Side-chain swaps in a nanobody against an Actinoplanes VOC domain protein

The target is a VOC domain-containing protein from Actinoplanes sp. TBRC 11911: MQILRTLVRIVVDSLDDSLPLFEDLTDTTGIRFPYREWQIGIAQDFLLVQIPAGTGPAWVIQALCVVDELSETLQTLTDGGAEILRGPTDVPSGRNIIARHSDGMVIEYLLPNADMAKLLQTAG

The starting binder is a 120-residue nanobody: EVQLVESGGGLVQPGGSLRLSCTTSTSISSIDIMGWYRQAPGKQRELVASITSSGSTRYADSMKGRFTISRDNARNTVFLEMNNLTTEDTAVYYCNAFKYLEFGLYLEYWGQGTQVTVSS

Computed backbone of the complex, before any changes:
Amino acid sequence: MQILRTLVRIVVDSLDDSLPLFEDLTDTTGIRFPYREWQIGIAQDFLLVQIPAGTGPAWVIQALCVVDELSETLQTLTDGGAEILRGPTDVPSGRNIIARHSDGMVIEYLLPNADMAKLLQTAG
Amino acid sequence: EVQLVESGGGLVQPGGSLRLSCTTSTSISSIDIMGWYRQAPGKQRELVASITSSGSTRYADSMKGRFTISRDNARNTVFLEMNNLTTEDTAVYYCNAFKYLEFGLYLEYWGQGTQVTVSS
Repeated sequence: MQILRTLVRIVVDSLDDSLPLFEDLTDTTGIRFPYREWQIGIAQDFLLVQIPAGTGPAWVIQALCVVDELSETLQTLTDGGAEILRGPTDVPSGRNIIARHSDGMVIEYLLPNADMAKLLQTAG
Repeated sequence: EVQLVESGGGLVQPGGSLRLSCTTSTSISSIDIMGWYRQAPGKQRELVASITSSGSTRYADSMKGRFTISRDNARNTVFLEMNNLTTEDTAVYYCNAFKYLEFGLYLEYWGQGTQVTVSS
């Protein structure tokens, strides 16, 4: 198993204001797409989540790790003492695992489907 | 929409025990984390205990050894067994349900709360 990419999760008030900064910092053209009532932006390894002001959830998940498979990922997480909070579970972007690591760090592990893999390649 | 209904609160003497119940309107197996929080007057809401869909449990340090969280998937219910209660445990106890989505997003649901009063 390999972690192919690690995206840092950043909650923002406005993608229109924030995404251009990260595009400039990374010298890339980012992408954006809707997810339920939220808006998602990606520039290289930055995952921007637009959440309306005053409704922000607790900052539980720090990063999204794109992996090439989940069976060995799950085994490695459990052997290392991580707590599996969810998954493996089918999601619109593929399949994911949510795991709590030592010190309370929570990481999302995504095996992307073909559509999501293409989007990630375009952004990066 | 998930609805959570707590029951089992009430008045109890110090050293006593209570069992709180929280029943969900949907299958509990579709919820990733169920938990109990409490809020005493003038204090912030704090975690008491949580349990994942796989059965993994977590407790606040002050409740360790006195409180037990459990789940009954067939009844769509989560329980909190509270033993050796003290006046410090007096609070409104809230049931909480947490469902992960993607991209660090989640859905969170709260019950209306049930009062626990520990008094001589």

Residues are numbered sequentially along each chain, not by an antibody scheme. All structures and binding effects here come from computation rather than measurement.

The site spans several target strands and nearby loops, and the binder meets it mainly through CDR3. Binder Phe103 sits among target Phe33, Tyr35, Ile40, Leu47, Leu64 and Met116, while the backbone of binder Phe103 and Gly104 hydrogen-bonds to target Arg9 and Glu108. CDR1 and CDR2 reach target Arg86, Glu83 and Arg100. Each design swaps binder residues in the parent sequence, meaning the best design so far, and is compared with it.

What is the verdict on Lys99 to Arg?

Result: Predicted to be neutral. In CDR3, Lys99 has no lasting contact with the target, and arginine only grazes target Arg86. The swap keeps the positive charge and adds little to the interface, so the parent sequence stays.

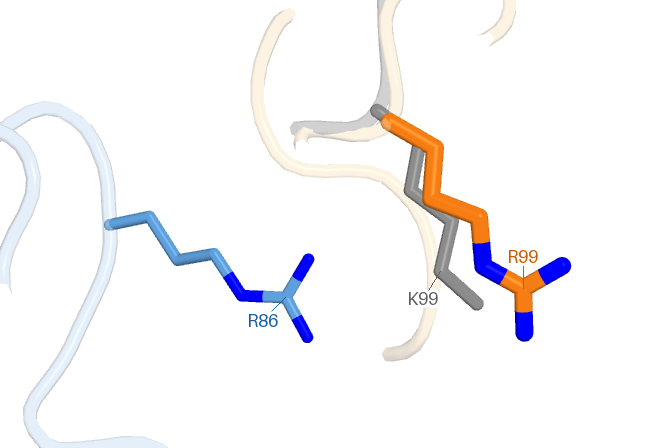
Lys99 to Arg near target Arg86, with the old side chain gray, the new one orange and the target blue. Dashes in these pictures mark polar contacts in a single prediction; a bond that most other predictions lack is treated as absent in the text.

What does Leu101 to Pro do to target engagement?

Result: Much weaker engagement is predicted. Leu101, in CDR3, rests against target Tyr35, Arg36 and Trp38, and its backbone hydrogen-bonds to target Arg86 and Asn96. The proline design cannot be placed reliably on the target. Proline lacks an amide hydrogen and restricts the backbone, which may disrupt this arrangement.

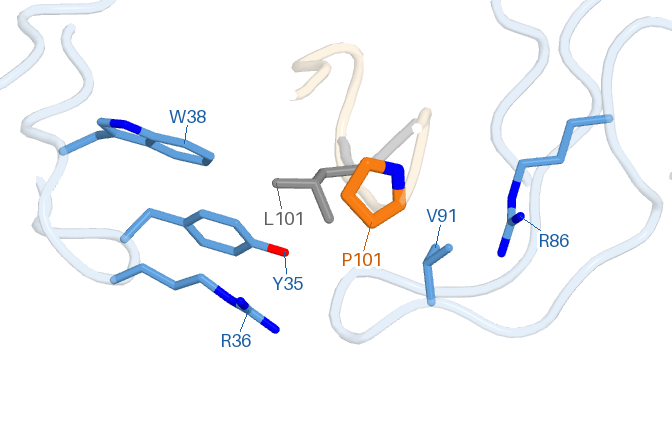
Leu101 to Pro, with target Tyr35, Arg36, Trp38 and Arg86.

With Leu101 to Tyr and Phe103 to Arg, does the binder become less sticky toward the target?

Result: Yes, it is predicted to be far less sticky. No dependable complex emerges. Arginine would bring a charge into the hydrophobic pocket that holds binder Phe103, and tyrosine may be too bulky for the leucine's place, but the two effects cannot be separated.

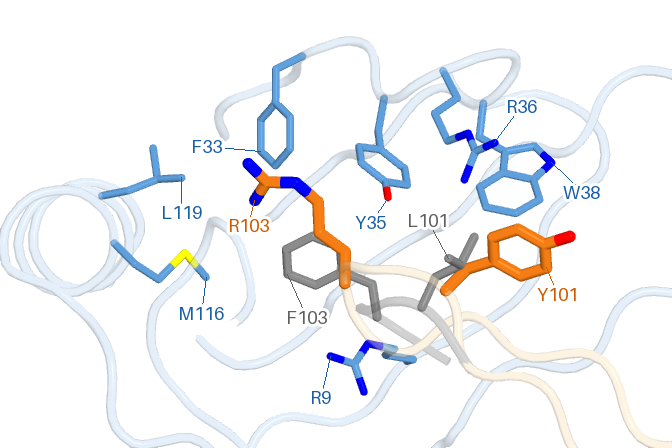
Leu101 to Tyr and Phe103 to Arg, with target Arg9, Phe33, Tyr35, Trp38 and Met116.

Does Gly104 to Gln improve binding?

Result: No, it is a predicted regression. Glutamine keeps the backbone hydrogen bonds to target Arg9 and Glu108 and adds packing against target Arg9, Ile61, Ala63 and Leu64. However, binder Phe103 loses its bond to target Arg9 and its contact with Ile40, and binder Leu105 leaves target Ile51. Making room for a side chain here seems to displace the neighbours.

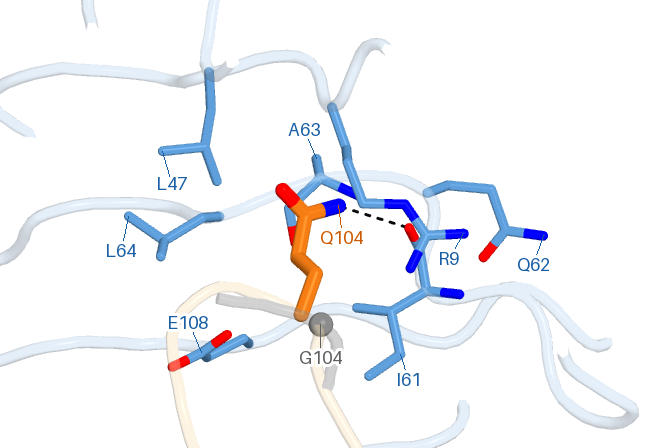
Gly104 to Gln, with target Arg9, Ile61, Ala63, Leu64 and Glu108.

Is a design with Asp32 to Ser and Glu102 to Lys a stronger or weaker binder than the parent sequence?

Result: Far weaker, by prediction. Asp32, in CDR1, forms a salt bridge with target Arg86, while Glu102, in CDR3, hydrogen-bonds to target Tyr35 and Ser93. The new design finds no convincing position on the target. Serine cannot form that bridge and lysine's side chain cannot accept hydrogen bonds, so either swap could contribute.

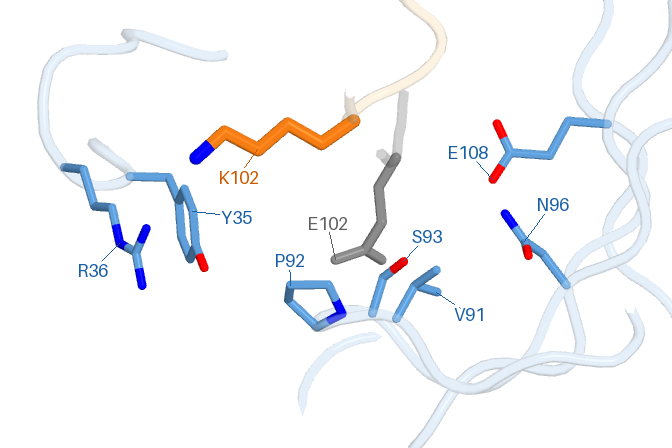
Glu102 to Lys, with target Tyr35, Val91, Ser93 and Glu108.

Would Leu101 to Gln hurt how the binder sticks?

Result: Yes, it is predicted to hurt. Glutamine still lies against target Tyr35 and gains a hydrogen bond to Arg36, but gives up the leucine's packing with target Arg36 and Trp38 and its backbone bond to Arg86. Binder Ser56 also loses its bond to target Glu83. The aromatic patch appears to prefer a nonpolar partner of leucine's shape.

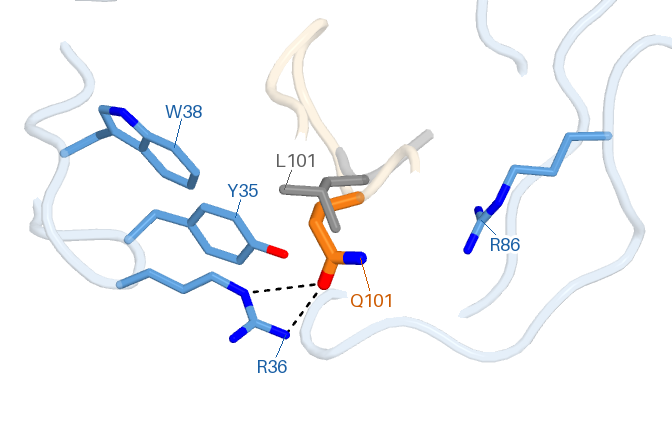
Leu101 to Gln, with target Tyr35, Arg36, Trp38 and Arg86.

What is the verdict on Phe98 to Val?

Result: Predicted to be beneficial, and the swap enters the parent sequence. Neither residue at this CDR3 position touches the target consistently in this comparison, though binder Ile33 gains contact with target Leu85. The contacts do not really explain the gain; a smaller side chain may let the loops settle differently.

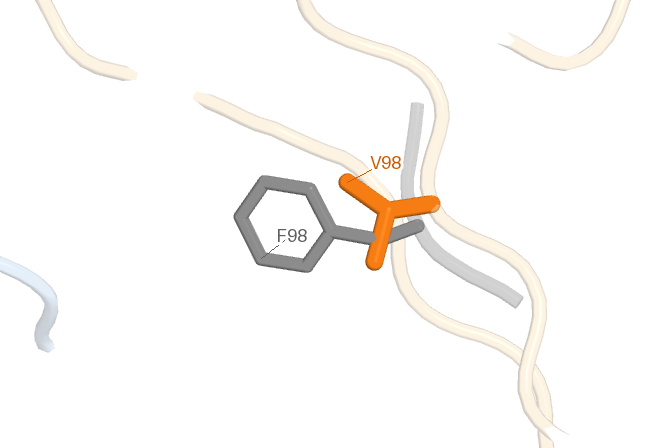
Phe98 to Val, with no target residue near enough to draw.

What do Ser56 to Lys and Glu102 to Ile do to target engagement?

Result: Engagement is expected to be much weaker. In the parent sequence, Ser56 of CDR2 only brushes target Glu83, whereas Glu102 hydrogen-bonds to target Tyr35 and Ser93. Isoleucine's side chain cannot make those bonds, a plausible cause, but there are two swaps and no trustworthy structure to inspect.

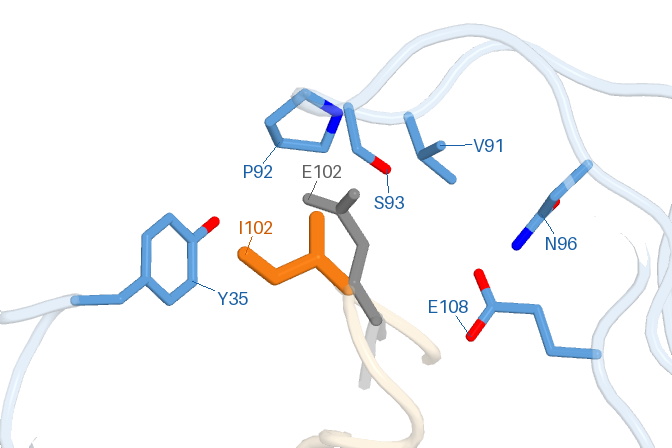
Glu102 to Ile, with target Tyr35, Val91, Pro92 and Ser93.

With Gly104 to Val, does the binder become less sticky?

Result: Yes, far less sticky as modelled. Valine presses against target Arg9, Leu47, Ile61, Ala63 and Leu64, yet binder Phe103 again loses its backbone bond to target Arg9. Binder Tyr100 and Tyr106 lose packing with target Arg86 and Pro57, respectively. With both a polar and a nonpolar replacement faring poorly, glycine's small size or backbone freedom is probably what matters.

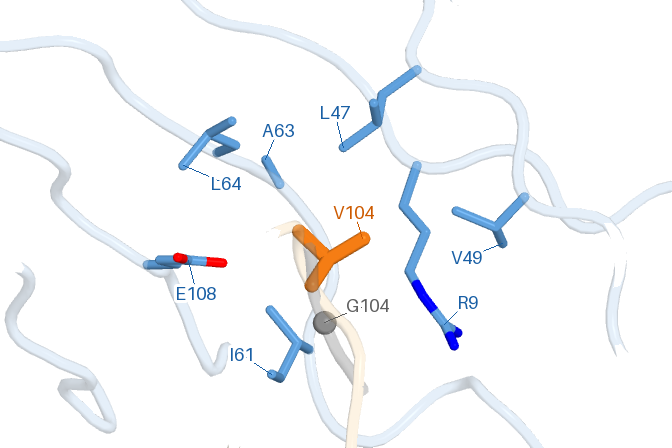
Gly104 to Val, with target Arg9, Leu47, Ile61, Ala63 and Leu64.

Do Leu101 to Ile and Glu102 to Gln together improve binding?

Result: No, a large regression is predicted. Gln102 still hydrogen-bonds to target Tyr35 and Ser93, but Ile101 keeps only its contact with target Trp38. The backbone bonds from binder Phe103 to target Glu108 and from binder Gly104 to target Arg9 also disappear, despite new contacts elsewhere. Two conservative swaps seem enough to shift the loop, though neither can be blamed alone.

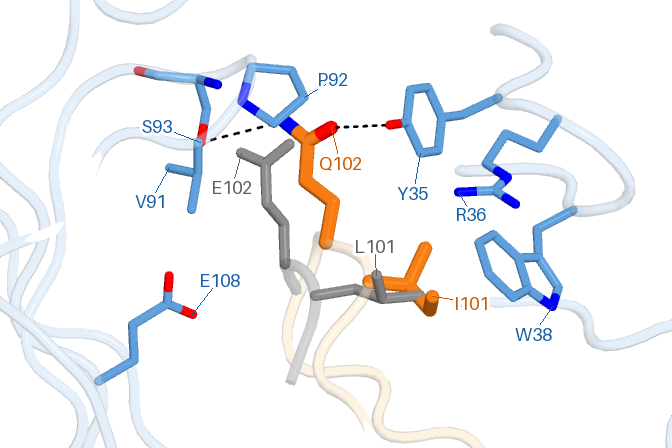
Leu101 to Ile and Glu102 to Gln, with target Tyr35, Arg36, Trp38 and Ser93.

Is the Tyr106 to Gly design a stronger or weaker binder than the parent sequence?

Result: Neither; predicted binding is about on par, and the swap is not kept. Tyr106, in CDR3, lies against target Pro57 and Trp59, which glycine hardly reaches. Binder Asp32 regains its salt bridge with target Arg86, so either the ring contributes little or its loss is offset.

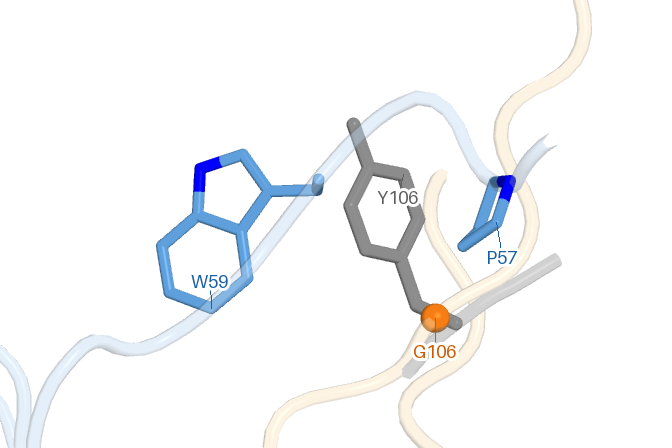
Tyr106 to Gly, with target Pro57 and Trp59.

Would Ile33 to Leu and Ser50 to Ile hurt how the binder sticks?

Result: No, they are predicted to help, and both join the parent sequence. Position 33, in CDR1, trades target Leu85 for Trp59. In CDR2, Ile50 reaches target Ala58 and Trp59, where serine had no regular contact. Binder Thr52 also meets target Trp59 and hydrogen-bonds to Glu83. The pair probably helps by building a nonpolar surface around the tryptophan.

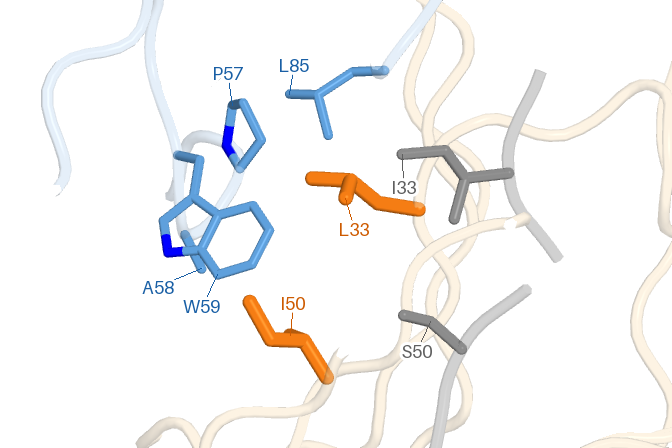
Ile33 to Leu and Ser50 to Ile, with target Pro57, Ala58, Trp59 and Leu85.

What is the verdict on Ser56 to Lys with Leu107 to Asp?

Result: Predicted to be detrimental. Asp107, in CDR3, forms a salt bridge with target Arg36, which Leu107 only skimmed, but binder Leu101 loses its packing against that arginine. Lys56 touches target Glu83 without the serine's hydrogen bond. Pairing opposite charges apparently does not repay these losses.

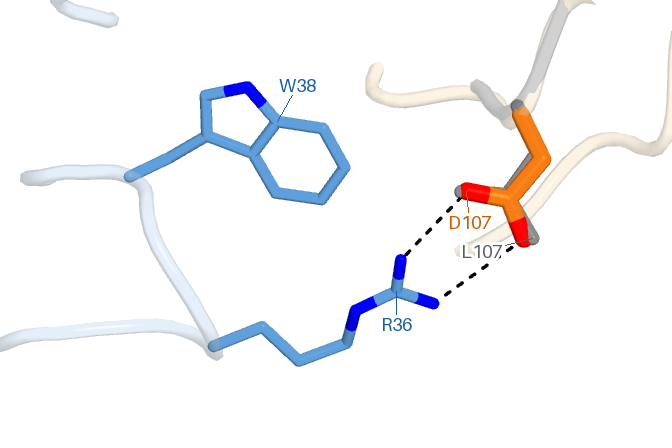
Leu107 to Asp, with target Arg36 and Trp38.

What do Ile31 to Phe and Arg58 to Trp do to target engagement?

Result: Stronger engagement is predicted, and both swaps are carried forward. Position 31, in CDR1, has no stable target contact before or after. In CDR2, Trp58 lies against target Trp59 as arginine did, but no longer puts a positive charge near target Arg100. Binder Leu33 also gains contact with target Leu85. Relief of repulsion is a reasonable explanation, although neither swap is tested alone.

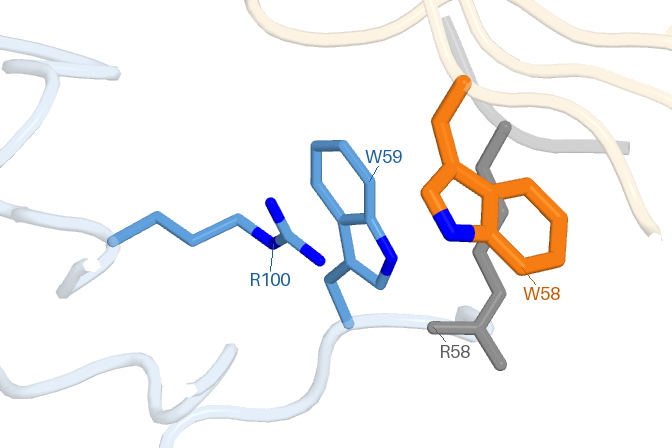
Arg58 to Trp, with target Trp59 and Arg100.

With Tyr100 to Asn and Leu105 to Ile, does the binder become less sticky?

Result: Yes, it is expected to be far less sticky. In the parent sequence's CDR3, Tyr100 covers target Ile61, Leu85 and Ile98 and hydrogen-bonds to the backbone of Trp59, while binder Leu105 meets target Tyr35, Trp38 and Ile40. The new design's placement is too uncertain to interpret. Asparagine offers much less nonpolar surface and isoleucine branches differently, so both could spoil the fit.

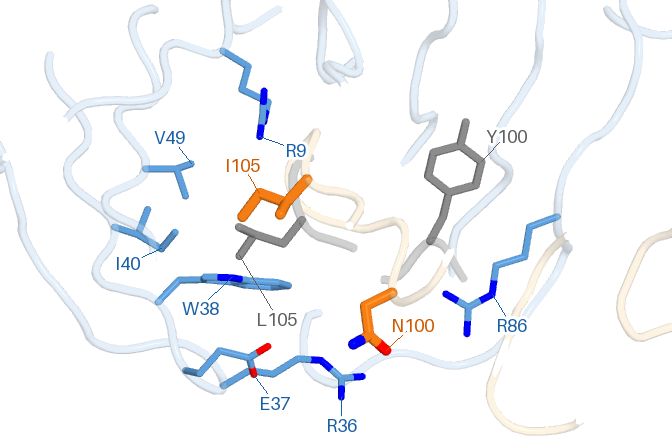
Tyr100 to Asn and Leu105 to Ile, with target Trp38, Ile40, Val49 and Arg86.

Does Glu102 to Lys on its own improve binding?

Result: No, the prediction is a large regression. Glutamate hydrogen-bonds to target Tyr35 and Ser93, including the serine's backbone, and lysine yields no credible bound structure. Although the acidic target Glu108 is nearby, this spot seems to need a hydrogen-bond acceptor more than a positive charge.

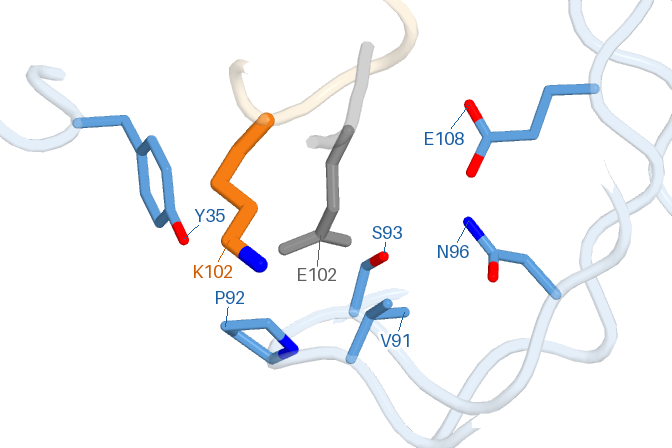
Glu102 to Lys, with target Tyr35, Ser93, Asn96 and Glu108.

The best design carries Ile31 to Phe, Ile33 to Leu, Ser50 to Ile, Arg58 to Trp and Phe98 to Val. Its interface is modelled with confidence, and it is predicted to bind far better than the start: EVQLVESGGGLVQPGGSLRLSCTTSTSISSFDLMGWYRQAPGKQRELVAIITSSGSTWYADSMKGRFTISRDNARNTVFLEMNNLTTEDTAVYYCNAVKYLEFGLYLEYWGQGTQVTVSS

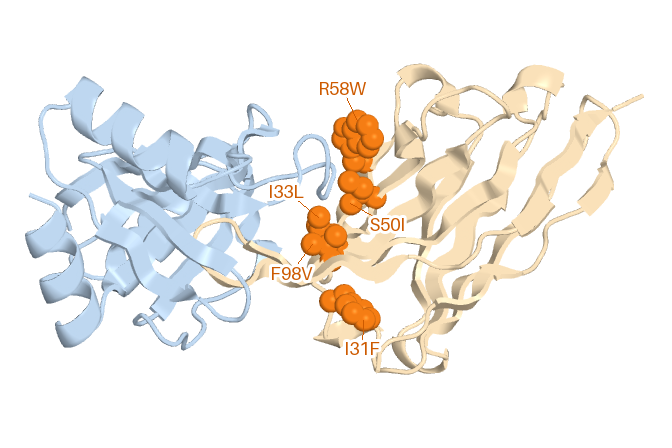
The final complex, with the target pale blue, the binder pale orange and the changed side chains as orange spheres.

The predictions favor leaving binder positions 100 to 105 intact, since they carry the core of the interface. That means an aromatic Tyr100 over target Ile61, Leu85 and Ile98, leucines at 101 and 105 against target Tyr35 and Trp38, and Glu102 hydrogen-bonding to target Tyr35 and Ser93. Binder Phe103 fills the hydrophobic pocket, and Gly104 presents its backbone to target Arg9 and Glu108. Single swaps support this reading at 101, 102 and 104, while the other positions are tested only in pairs.

The predicted gains lie around that core. They favor a small nonpolar residue at binder position 98, and uncharged, hydrophobic side chains at 33, 50 and 58 around target Trp59. The best design also keeps binder Asp32 paired with target Arg86, and the small hydroxyl residues Thr52, Ser54 and Ser56 bonded to target Glu83. Binder positions 99 and 106 tolerate the swaps tried.

The predictions argue against proline or glutamine at binder position 101, lysine at 102, a larger residue at 104 and, less certainly, a charge at 103. They also disfavor new packing or salt bridges that come at the expense of the core's existing contacts.